# Substitutions at an antibody interface with a DsrE family protein

The target is a DsrE family protein from Pygmaiobacter massiliensis.

Target sequence: MIKAVFHIDDAERWQMVFKNVENLLAYYADKSELAQIEIVSNGNAVVPLAQKDVAFSAAVETLTQKDVLVCACANALRGWEISAKDLLPNVNIVPAGVVELVEKQRDGYAYIKP

Starting antibody Fv, numbered sequentially along each chain: VH: QVQLVQSGAEVKKPGASVKVSCKASGYSFNRFAISWVRQAPGQGLEWMGVIRPSGITTYAQKLQGRVTMTTDTSTSTAYMELRSLRSDDTAVYYCARVKHYQLDVWGQGTTVTVSS VL: DIQMTQSPSSLSASVGDRVTITCRASEDISGYLSWYQQKPGKAPKLLIYAADFLDTGVPSRFSGSGSGTDFTLTISSLQPEDFATYYCQQDYPGSTFGQGTKLEIK

In silico complex, binder last:
């Protein structure tokens, strides 16, 4: 099993993150190896998670159906005045994105910032 | 459904040890930590410690040296062992899944009675 | 260890009342604060995490607020099923619970 945590802090980078996560999943599926993947968003990258754009929502749903955790930093959400009910389904809220990133690396996750 | 199912009640003498099991189902066991919390009769919740998927443990200071937390990933089971039992260790012992620092799913509890 | 102090220790109230329970940390916990509800003979249930986010399925009459060291749980209009004991917890590594607040029917 491989473990990877993706960090996104700029909303313009979401398409690269989606592509990289999909490529990683496909590579290890071809190897019959499980991939345990989490995406941690902070900064303005939390904003698209509340905008209800159809294509973006579908991309997030596709990843969560593949057991990818999609997380938003609570401090970033407060800074953008986003409430939990504004978020897409199955988005997880973590108290602080930077702490989540450190703690996942302590648990053996590779850190990836596309 | 995510579930944590704990081993049955135990009665112990002072000075003995107890080992409580917590079997997880319905999620990838390696994804989240397991925390242990106890509650003496009529008292509040007392955090005992946490075991991370990496095997790293953190214990409450008052229990350092007496508690050991382990996991068996092949059976998706967490264990808590408390040694050198005293009468004030009589409590209900809970395991809980730690999801992003919150204890979002709890076991049913295991009553441990230490009779003097 | 961080000390968590809840107030009040117990509270009597009627259905429909607004109640407030407070929790104070001995040092800044940066919003790493959860609230739990526990009914007699049952395991605790998560209500609120990250100080002010409701867990899935928790009624909107529950709300959390605060930052730093001072935190509040509010129930805007008590229902019969809300009579329980409530605990705050700082959930940063080295976790600690408050002593609990028992909410009883008047």
């Amino acid at each position: 099993m491989i473990k990877a945590v993706f960090h996104i802090d700029d909303a313009e980078r979401w398409q690269m993150v989606f592509k990289n996560v999909e490529n990683l999943l496909a590579y290890y599926a071809d190897k019959s190896e499980l991939a345990q993947i989490e995406i941690v968003s902070n900064g303005n990258a939390v904003v698209p998670l509340a905008q209800k754009d159809v294509a973006f929502s579908a991309a997030v749903e596709t990843l969560t159906q593949k057991d990818v955790l999609v997380c938003a930093c609570a401090n970033a959400l407060r800074g953008w005045e986003i409430s939990a009910k504004d978020l897409l389904p199955n988005v997880n809220i973590v108290p602080a994105g930077v702490v989540e990133l450190v703690e996942k690396q302590r648990d053996g996750y590779a850190y990836i910032k596309p | 459904q995510v579930q944590l199912v704990q081993s049955g009640a135990e009665v112990k003498k002072p000075g003995a040890s107890v080992k409580v099991s917590c079997k997880a189902s319905g999620y990838s066991f390696n994804r989240f930590a397991i925390s242990w919390v106890r509650q003496a009769p009529g008292q509040g919740l007392e955090w005992m410690g946490v075991i991370r998927p990496s095997g790293i443990t953190t214990y409450a200071q008052k229990l350092q040296g007496r508690v050991t937390m382990t996991t068996d990933t092949s059976t998706s089971t967490a264990y808590m062992e408390l040694r050198s039992l005293r009468s004030d260790d009589t409590a209900v012992y809970y395991c809980a899944r730690v999801k992003h620092y919150q204890l979002d799913v709890w076991g049913q509890g295991t009553t441990v009675t230490v009779s003097s | 260890d961080i000390q968590m102090t809840q107030s009040p220790s117990s509270l009597s109230a009627s259905v429909g009342d607004r109640v407030t329970i407070t929790c104070r940390a001995s040092e800044d916990i940066s919003g790493y604060l959860s609230w739990y509800q526990q009914k007699p003979g049952k395991a605790p249930k998560l209500l609120i995490y990250a100080a002010d986010f409701l867990d899935t399925g928790v009624p909107s009459r529950f709300s959390g607020s605060g930052s730093g060291t001072d935190f509040t749980l509010t129930i805007s209009s008590l229902q019969p099923e809300d009579f329980a004991t409530y605990y705050c917890q700082q959930d940063y590594p080295g976790s600690t619970f408050g002593q609990g607040t028992k909410l009883e029917i008047k």

All structures here are computer models, and every effect on binding is predicted from them rather than measured.

## The heavy-chain loops and light-chain CDR-L2

Heavy-chain Y101, in CDR-H3, rests against target P95 and E103. What does Y to H at position 101 do?

Predicted binding is stronger, and this variant becomes the reference, the design on which further substitutions are made and judged. H101 hydrogen-bonds to target E103, which loses its salt bridge with heavy-chain R52, while heavy-chain R31 gains a hydrogen bond to the target's I37 backbone. A smaller polar ring probably suits the neighbouring carboxylate.

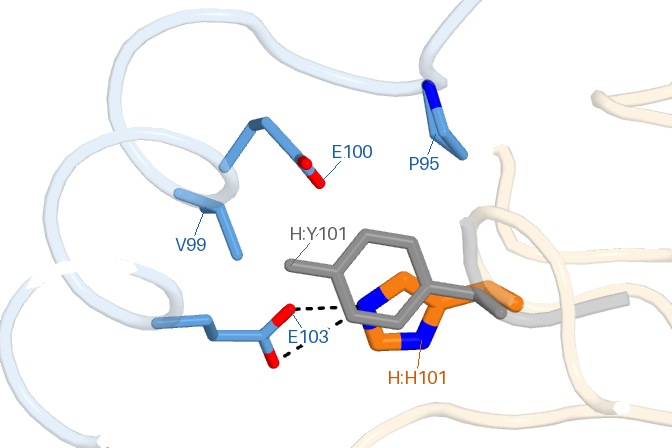
Heavy-chain Y to H at position 101, with the old side chain gray, the new one orange, and target P95, V99, E100 and E103 blue. Each close-up shows one of several predicted models, with close polar atoms joined by dashes; only those that persist from model to model count as bonds in the text.

Heavy-chain T58, in CDR-H2, makes no lasting contact with the target. Does T to R at position 58 matter?

Predicted affinity is essentially unchanged, and the reference stays. Arginine finds no steady partner either, presumably because the position lies outside the interface.

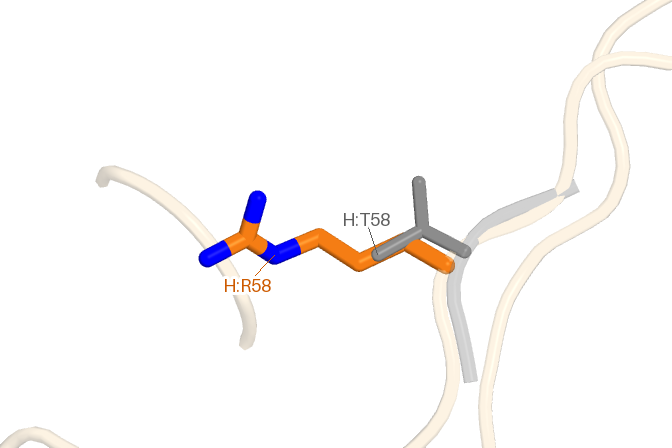
Heavy-chain T to R at position 58, with no target residue near enough to draw.

Heavy-chain H100 lies against target N92 and V94 and hydrogen-bonds to E100. Light-chain A50, in CDR-L2, contacts target P95 and bonds through its backbone to R78. What follows from H to L at position 100 with A to D at position 50?

Predicted affinity decreases sharply, and neither is kept. The variant cannot be placed reliably on the target, so its contacts are unknown. Removing a polar ring or burying an acid could each be costly.

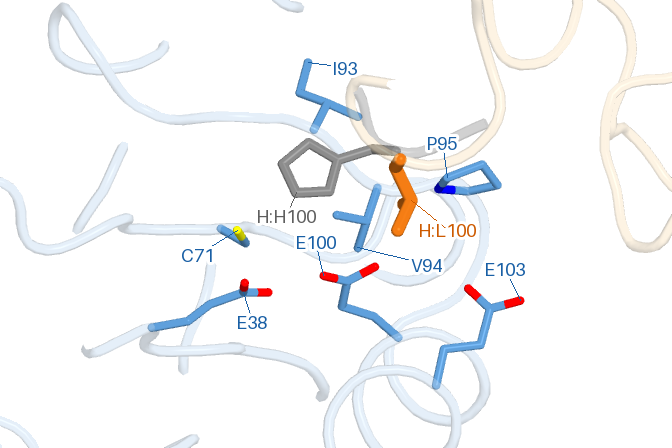
Heavy-chain H to L at position 100, overlaid on the reference pose near target V94, P95 and E100.

Heavy-chain P53 grazes target D107, while light-chain F53 sits among target A74, L77, A84 and I93. How does heavy-chain P to H at position 53 fare with light-chain F to E at position 53?

The result is a large predicted loss, and the reference stands. No dependable binding arrangement emerges. A carboxylate plausibly fits that hydrophobic patch poorly, though replacing proline may also disturb CDR-H2.

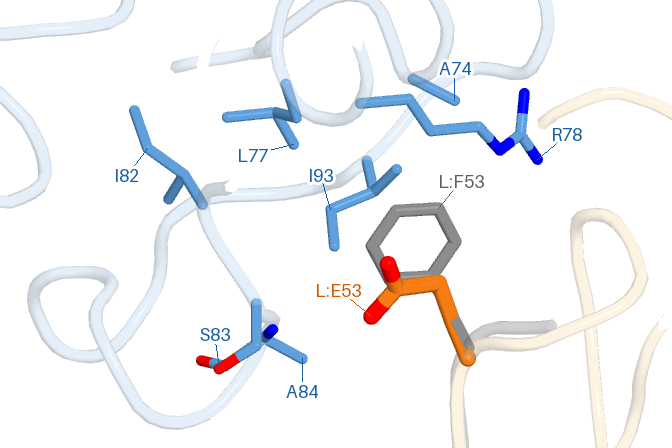
Light-chain F to E at position 53, overlaid on the reference pose among target A74, L77, A84 and I93.

Heavy-chain R52 forms a salt bridge with target D107, and light-chain A50 meets target R78 and P95. What about R to G at position 52 with A to P at position 50?

Predicted binding is much weaker, so both are dropped. G52 has no steady contact, and heavy-chain S54 loses its hydrogen bond to target D107. P50 touches target I93 and P95 but loses the bond to R78. Either a looser heavy-chain loop or a constrained light-chain backbone could be responsible.

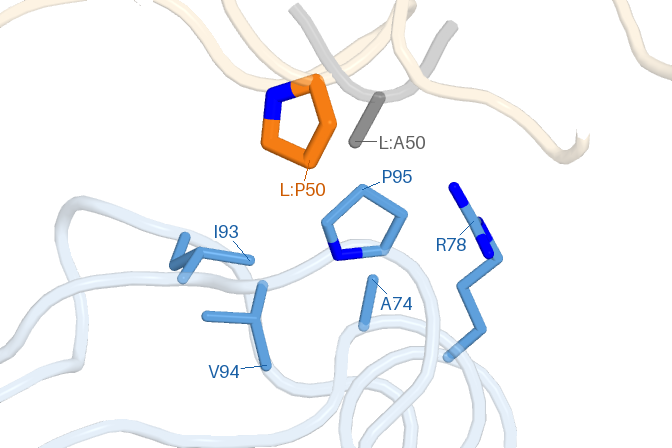
Light-chain A to P at position 50, beside target R78, I93 and P95.

## CDR-H1 and the loops around it

Heavy-chain R31 leans on target Q36 and L69, hydrogen-bonds to the I37 and D67 backbones, and forms a salt bridge with D67. What is the effect of R to K at position 31?

It is predicted to weaken binding greatly, and arginine stays. Lysine retains the interactions with target Q36 and D67 but loses those with L69 and I37. Positive charge alone is apparently insufficient here.

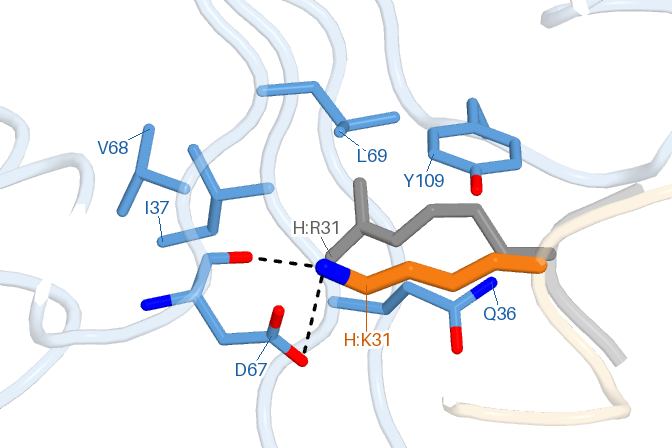
Heavy-chain R to K at position 31, with target Q36, I37, D67 and L69.

Heavy-chain N30 only brushes target M1 and Q36, as heavy-chain Q102 does target I93. What comes of N to T at position 30 with Q to K at position 102?

Predicted affinity increases, and both enter the reference. T30 hydrogen-bonds to target Q36 through backbone and side chain, and heavy-chain S28 switches its bond from target D67 to Q36. K102 remains at the margin. The bonds around Q36 offer a likely explanation, but the trial does not separate the substitutions.

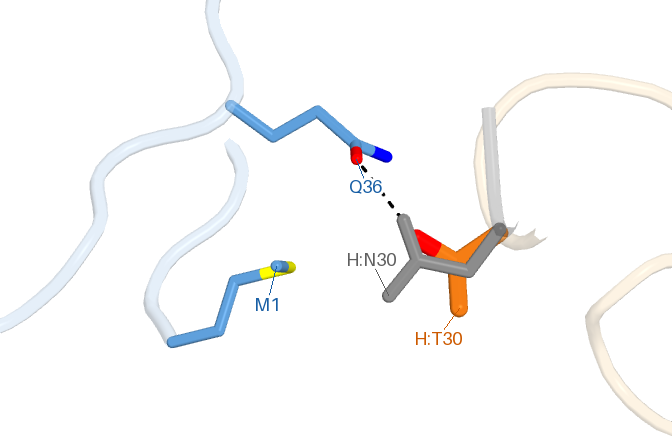
Heavy-chain N to T at position 30, next to target M1 and Q36.

Heavy-chain P53 skims target D107, and heavy-chain H100 contacts target N92 and V94. How do P to Y at position 53 and H to I at position 100 affect the design?

Predicted affinity is far lower, and the pair is discarded. Y53 reaches target M1, and I100 still meets N92 and V94. However, heavy-chain R31 loses its salt bridge with target D67, and heavy-chain R52 its bond to the target's E103 backbone. The new shapes may unsettle neighbouring polar contacts.

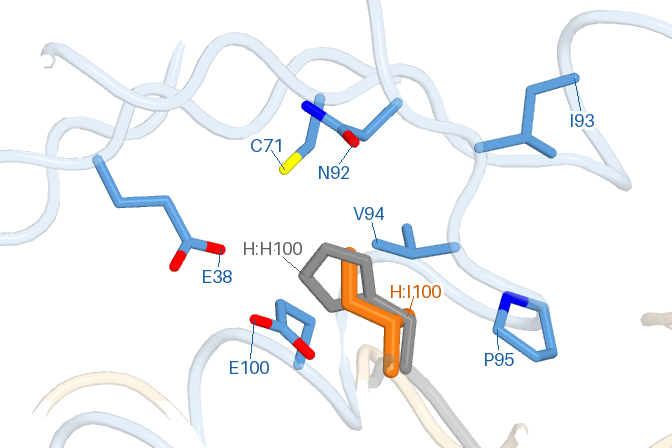
Heavy-chain H to I at position 100, near target N92, V94 and E100.

Heavy-chain S28 hydrogen-bonds to target Q36, and the backbone of light-chain A50 to target R78. What happens with S to D at position 28 and A to K at position 50?

A large predicted loss leaves the reference as it is. The modelled placement is too uncertain to assign contacts. Repulsion is possible at both sites, with aspartate near target D67 and lysine near target R78.

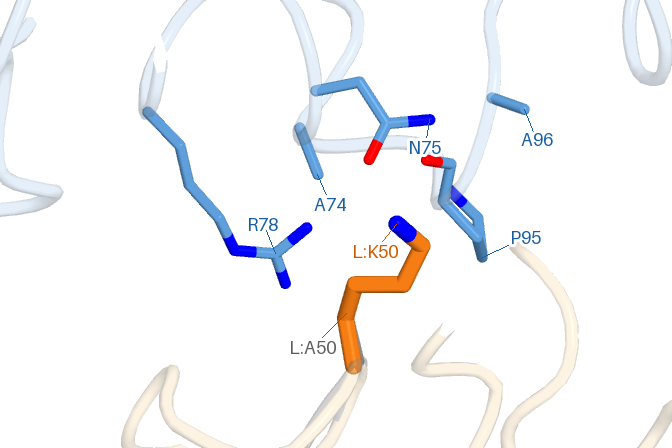
Light-chain A to K at position 50, overlaid on the reference pose beside target A74, R78 and P95.

Heavy-chain P53 lies just within reach of target D107, and heavy-chain H100 against target N92 and V94. What do P to R at position 53 and H to K at position 100 bring?

Predicted binding is far weaker, and neither carries forward. The model settles on no trustworthy complex, so contacts cannot explain the result. Both substitutions exchange a compact ring for a long, charged chain, which may fit poorly.

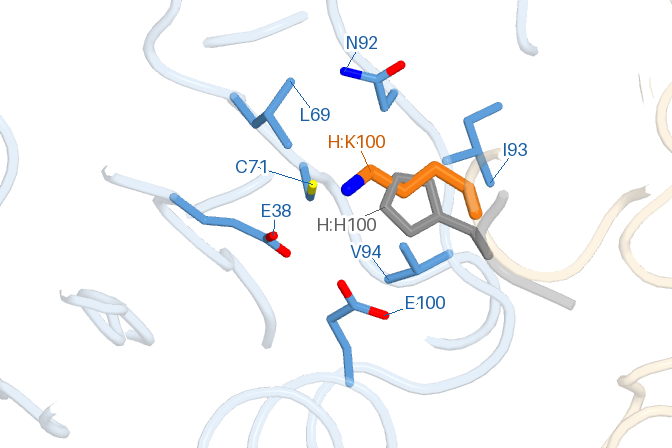
Heavy-chain H to K at position 100, with target E38, N92, V94 and E100.

Heavy-chain S28 and K99 hydrogen-bond to target Q36 and N92, respectively. How does S to Q at position 28 combine with K to Y at position 99?

Predicted affinity decreases steeply, so the reference holds. Q28 bonds to target Q36 and D67, and Y99 both bonds to and rests on N92, while heavy-chain T30 loses its backbone bond to Q36. These contacts do not readily explain so large a drop.

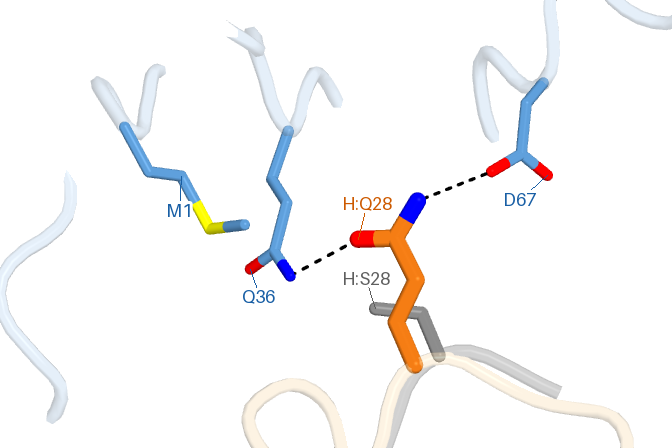
Heavy-chain S to Q at position 28, near target M1, Q36 and D67.

## CDR-H2, CDR-H3 and CDR-L1

Heavy-chain R52 pairs with target D107 and bonds to the E103 backbone, while heavy-chain K99 bonds to target N92. What results from R to Q at position 52 with K to T at position 99?

Predicted binding is about the same, and the reference is retained. Neither new residue holds a steady contact, so the old polar interactions seem dispensable. Shifts elsewhere may compensate, including a new contact between light-chain F53 and target R78.

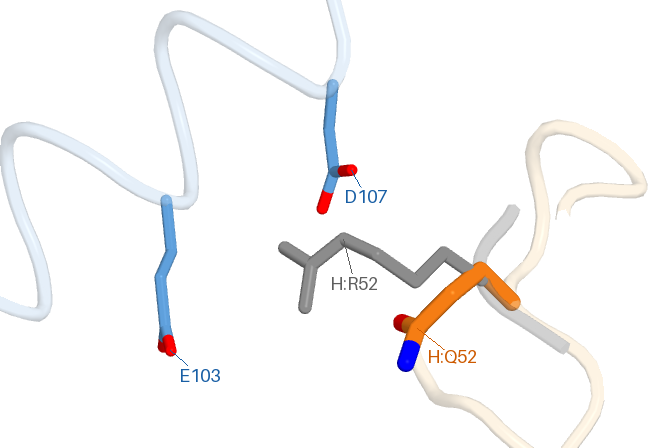
Heavy-chain R to Q at position 52, with target E103 and D107.

Heavy-chain S54 hydrogen-bonds to target D107, and light-chain Y32, in CDR-L1, covers target P95 and V99. Where do S to N at position 54 and Y to F at position 32 lead?

They give a predicted gain and join the reference. N54 bonds to the target's R106 backbone, and F32 contacts target A96 as well as P95 and V99. A ring without a hydroxyl may suit this nonpolar surface, although either substitution could account for the gain.

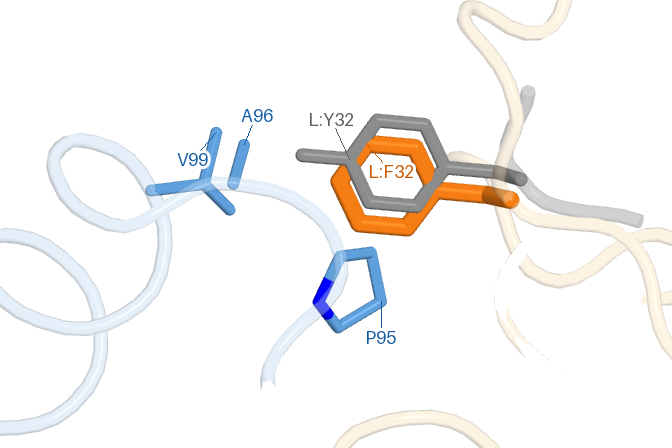
Light-chain Y to F at position 32, against target P95, A96 and V99.

Heavy-chain N54 now bonds to the target's R106 backbone, and heavy-chain H100 still meets target N92 and V94. What about N to M at position 54 with H to Q at position 100?

Predicted affinity is lower, and both are set aside. M54 trades the backbone bond for contact with target D107. Q100 keeps target V94 and bonds to E100 but leaves N92. The new interactions seemingly do not repay those lost.

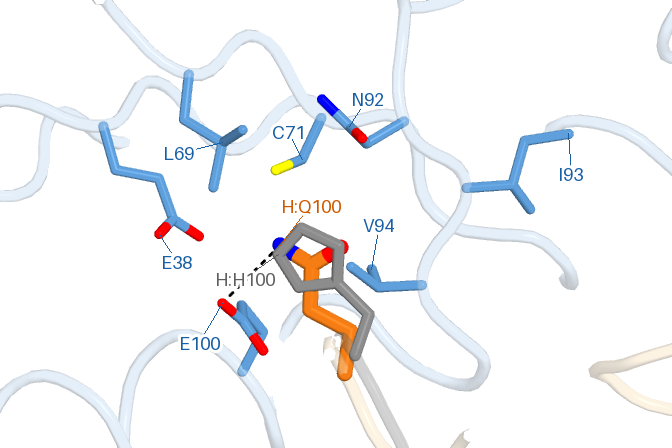
Heavy-chain H to Q at position 100, beside target N92, V94 and E100.

## CDR-H1 and CDR-L2

Heavy-chain R31 still engages target Q36, I37, D67 and L69. What does R to Q at position 31 do?

Predicted affinity holds roughly level, and the reference keeps arginine. Glutamine loses the salt bridge and the I37 bond, yet hydrogen-bonds to target D67 and lies against Q36 and L69. Lysine, tried on an earlier reference, keeps the charge but loses L69, which suggests that fit matters more than charge.

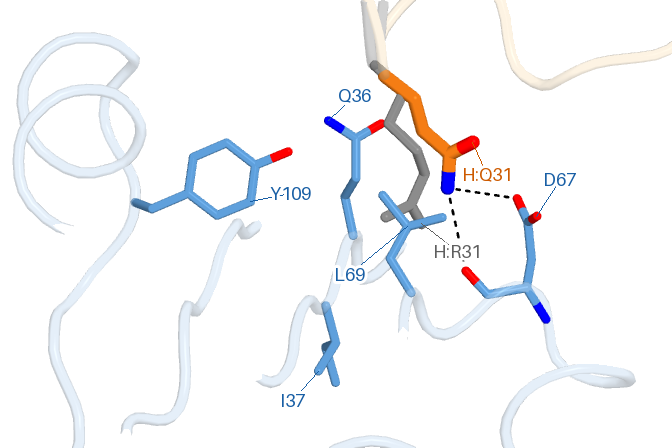
Heavy-chain R to Q at position 31, with target Q36, I37, D67 and L69.

Heavy-chain S28 now only grazes target Q36 and D67, while light-chain F53 nestles among target A74, L77, R78, A84 and I93. What follows from S to D at position 28 with F to K at position 53?

The pair is predicted to weaken binding severely and is not adopted. No reliable docking geometry appears. As with glutamate, a charge in the hydrophobic patch is a plausible cause, but D28 also occurs in another large predicted loss.

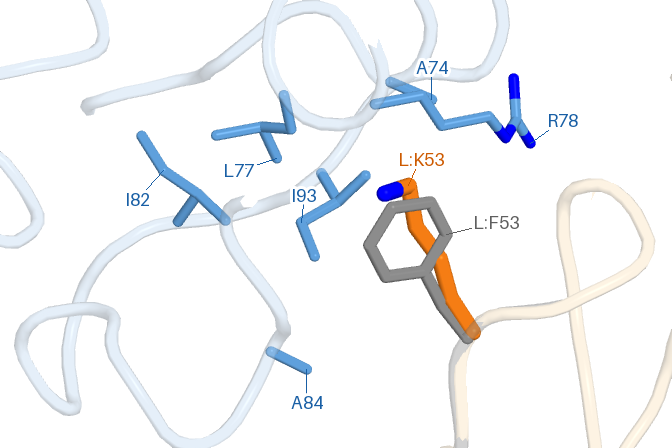
Light-chain F to K at position 53, overlaid on the reference pose among target A74, L77, R78, A84 and I93.

## The whole interface

The best design carries heavy-chain N to T at position 30, S to N at position 54, Y to H at position 101 and Q to K at position 102, plus light-chain Y to F at position 32. Its predicted binding is far stronger than that of the starting antibody, and its interface is modelled with confidence.

Final sequence: VH: QVQLVQSGAEVKKPGASVKVSCKASGYSFTRFAISWVRQAPGQGLEWMGVIRPNGITTYAQKLQGRVTMTTDTSTSTAYMELRSLRSDDTAVYYCARVKHHKLDVWGQGTTVTVSS VL: DIQMTQSPSSLSASVGDRVTITCRASEDISGFLSWYQQKPGKAPKLLIYAADFLDTGVPSRFSGSGSGTDFTLTISSLQPEDFATYYCQQDYPGSTFGQGTKLEIK

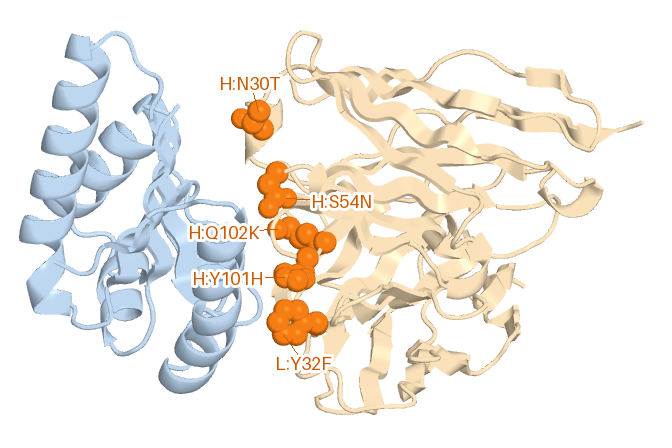
The final complex, with the target pale blue, the binder pale orange and side chains that differ from the start as orange spheres.

On the light chain, the predictions favor nonpolar rings: F53 in the patch around target L77 and I93, and F32 over target P95, A96 and V99. A small light-chain A50 and an acidic D52 hold target R78 through a backbone bond and a salt bridge.

On the heavy chain, they favor histidine at 101 beside target E103, histidine at 100 against target N92 and V94, and compact hydrogen-bonding residues at 30 and 54 for target Q36 and R106. Position 31 suits arginine or glutamine, which reach both target D67 and L69. The charges at heavy-chain 52 and 99 appear optional.

The predictions argue against lysine at heavy-chain 31. Less certainly, since these substitutions come only in pairs, they also discourage charge at light-chain 50 or 53, proline at light-chain 50, tyrosine at heavy-chain 99, and replacing heavy-chain S28, P53 or H100.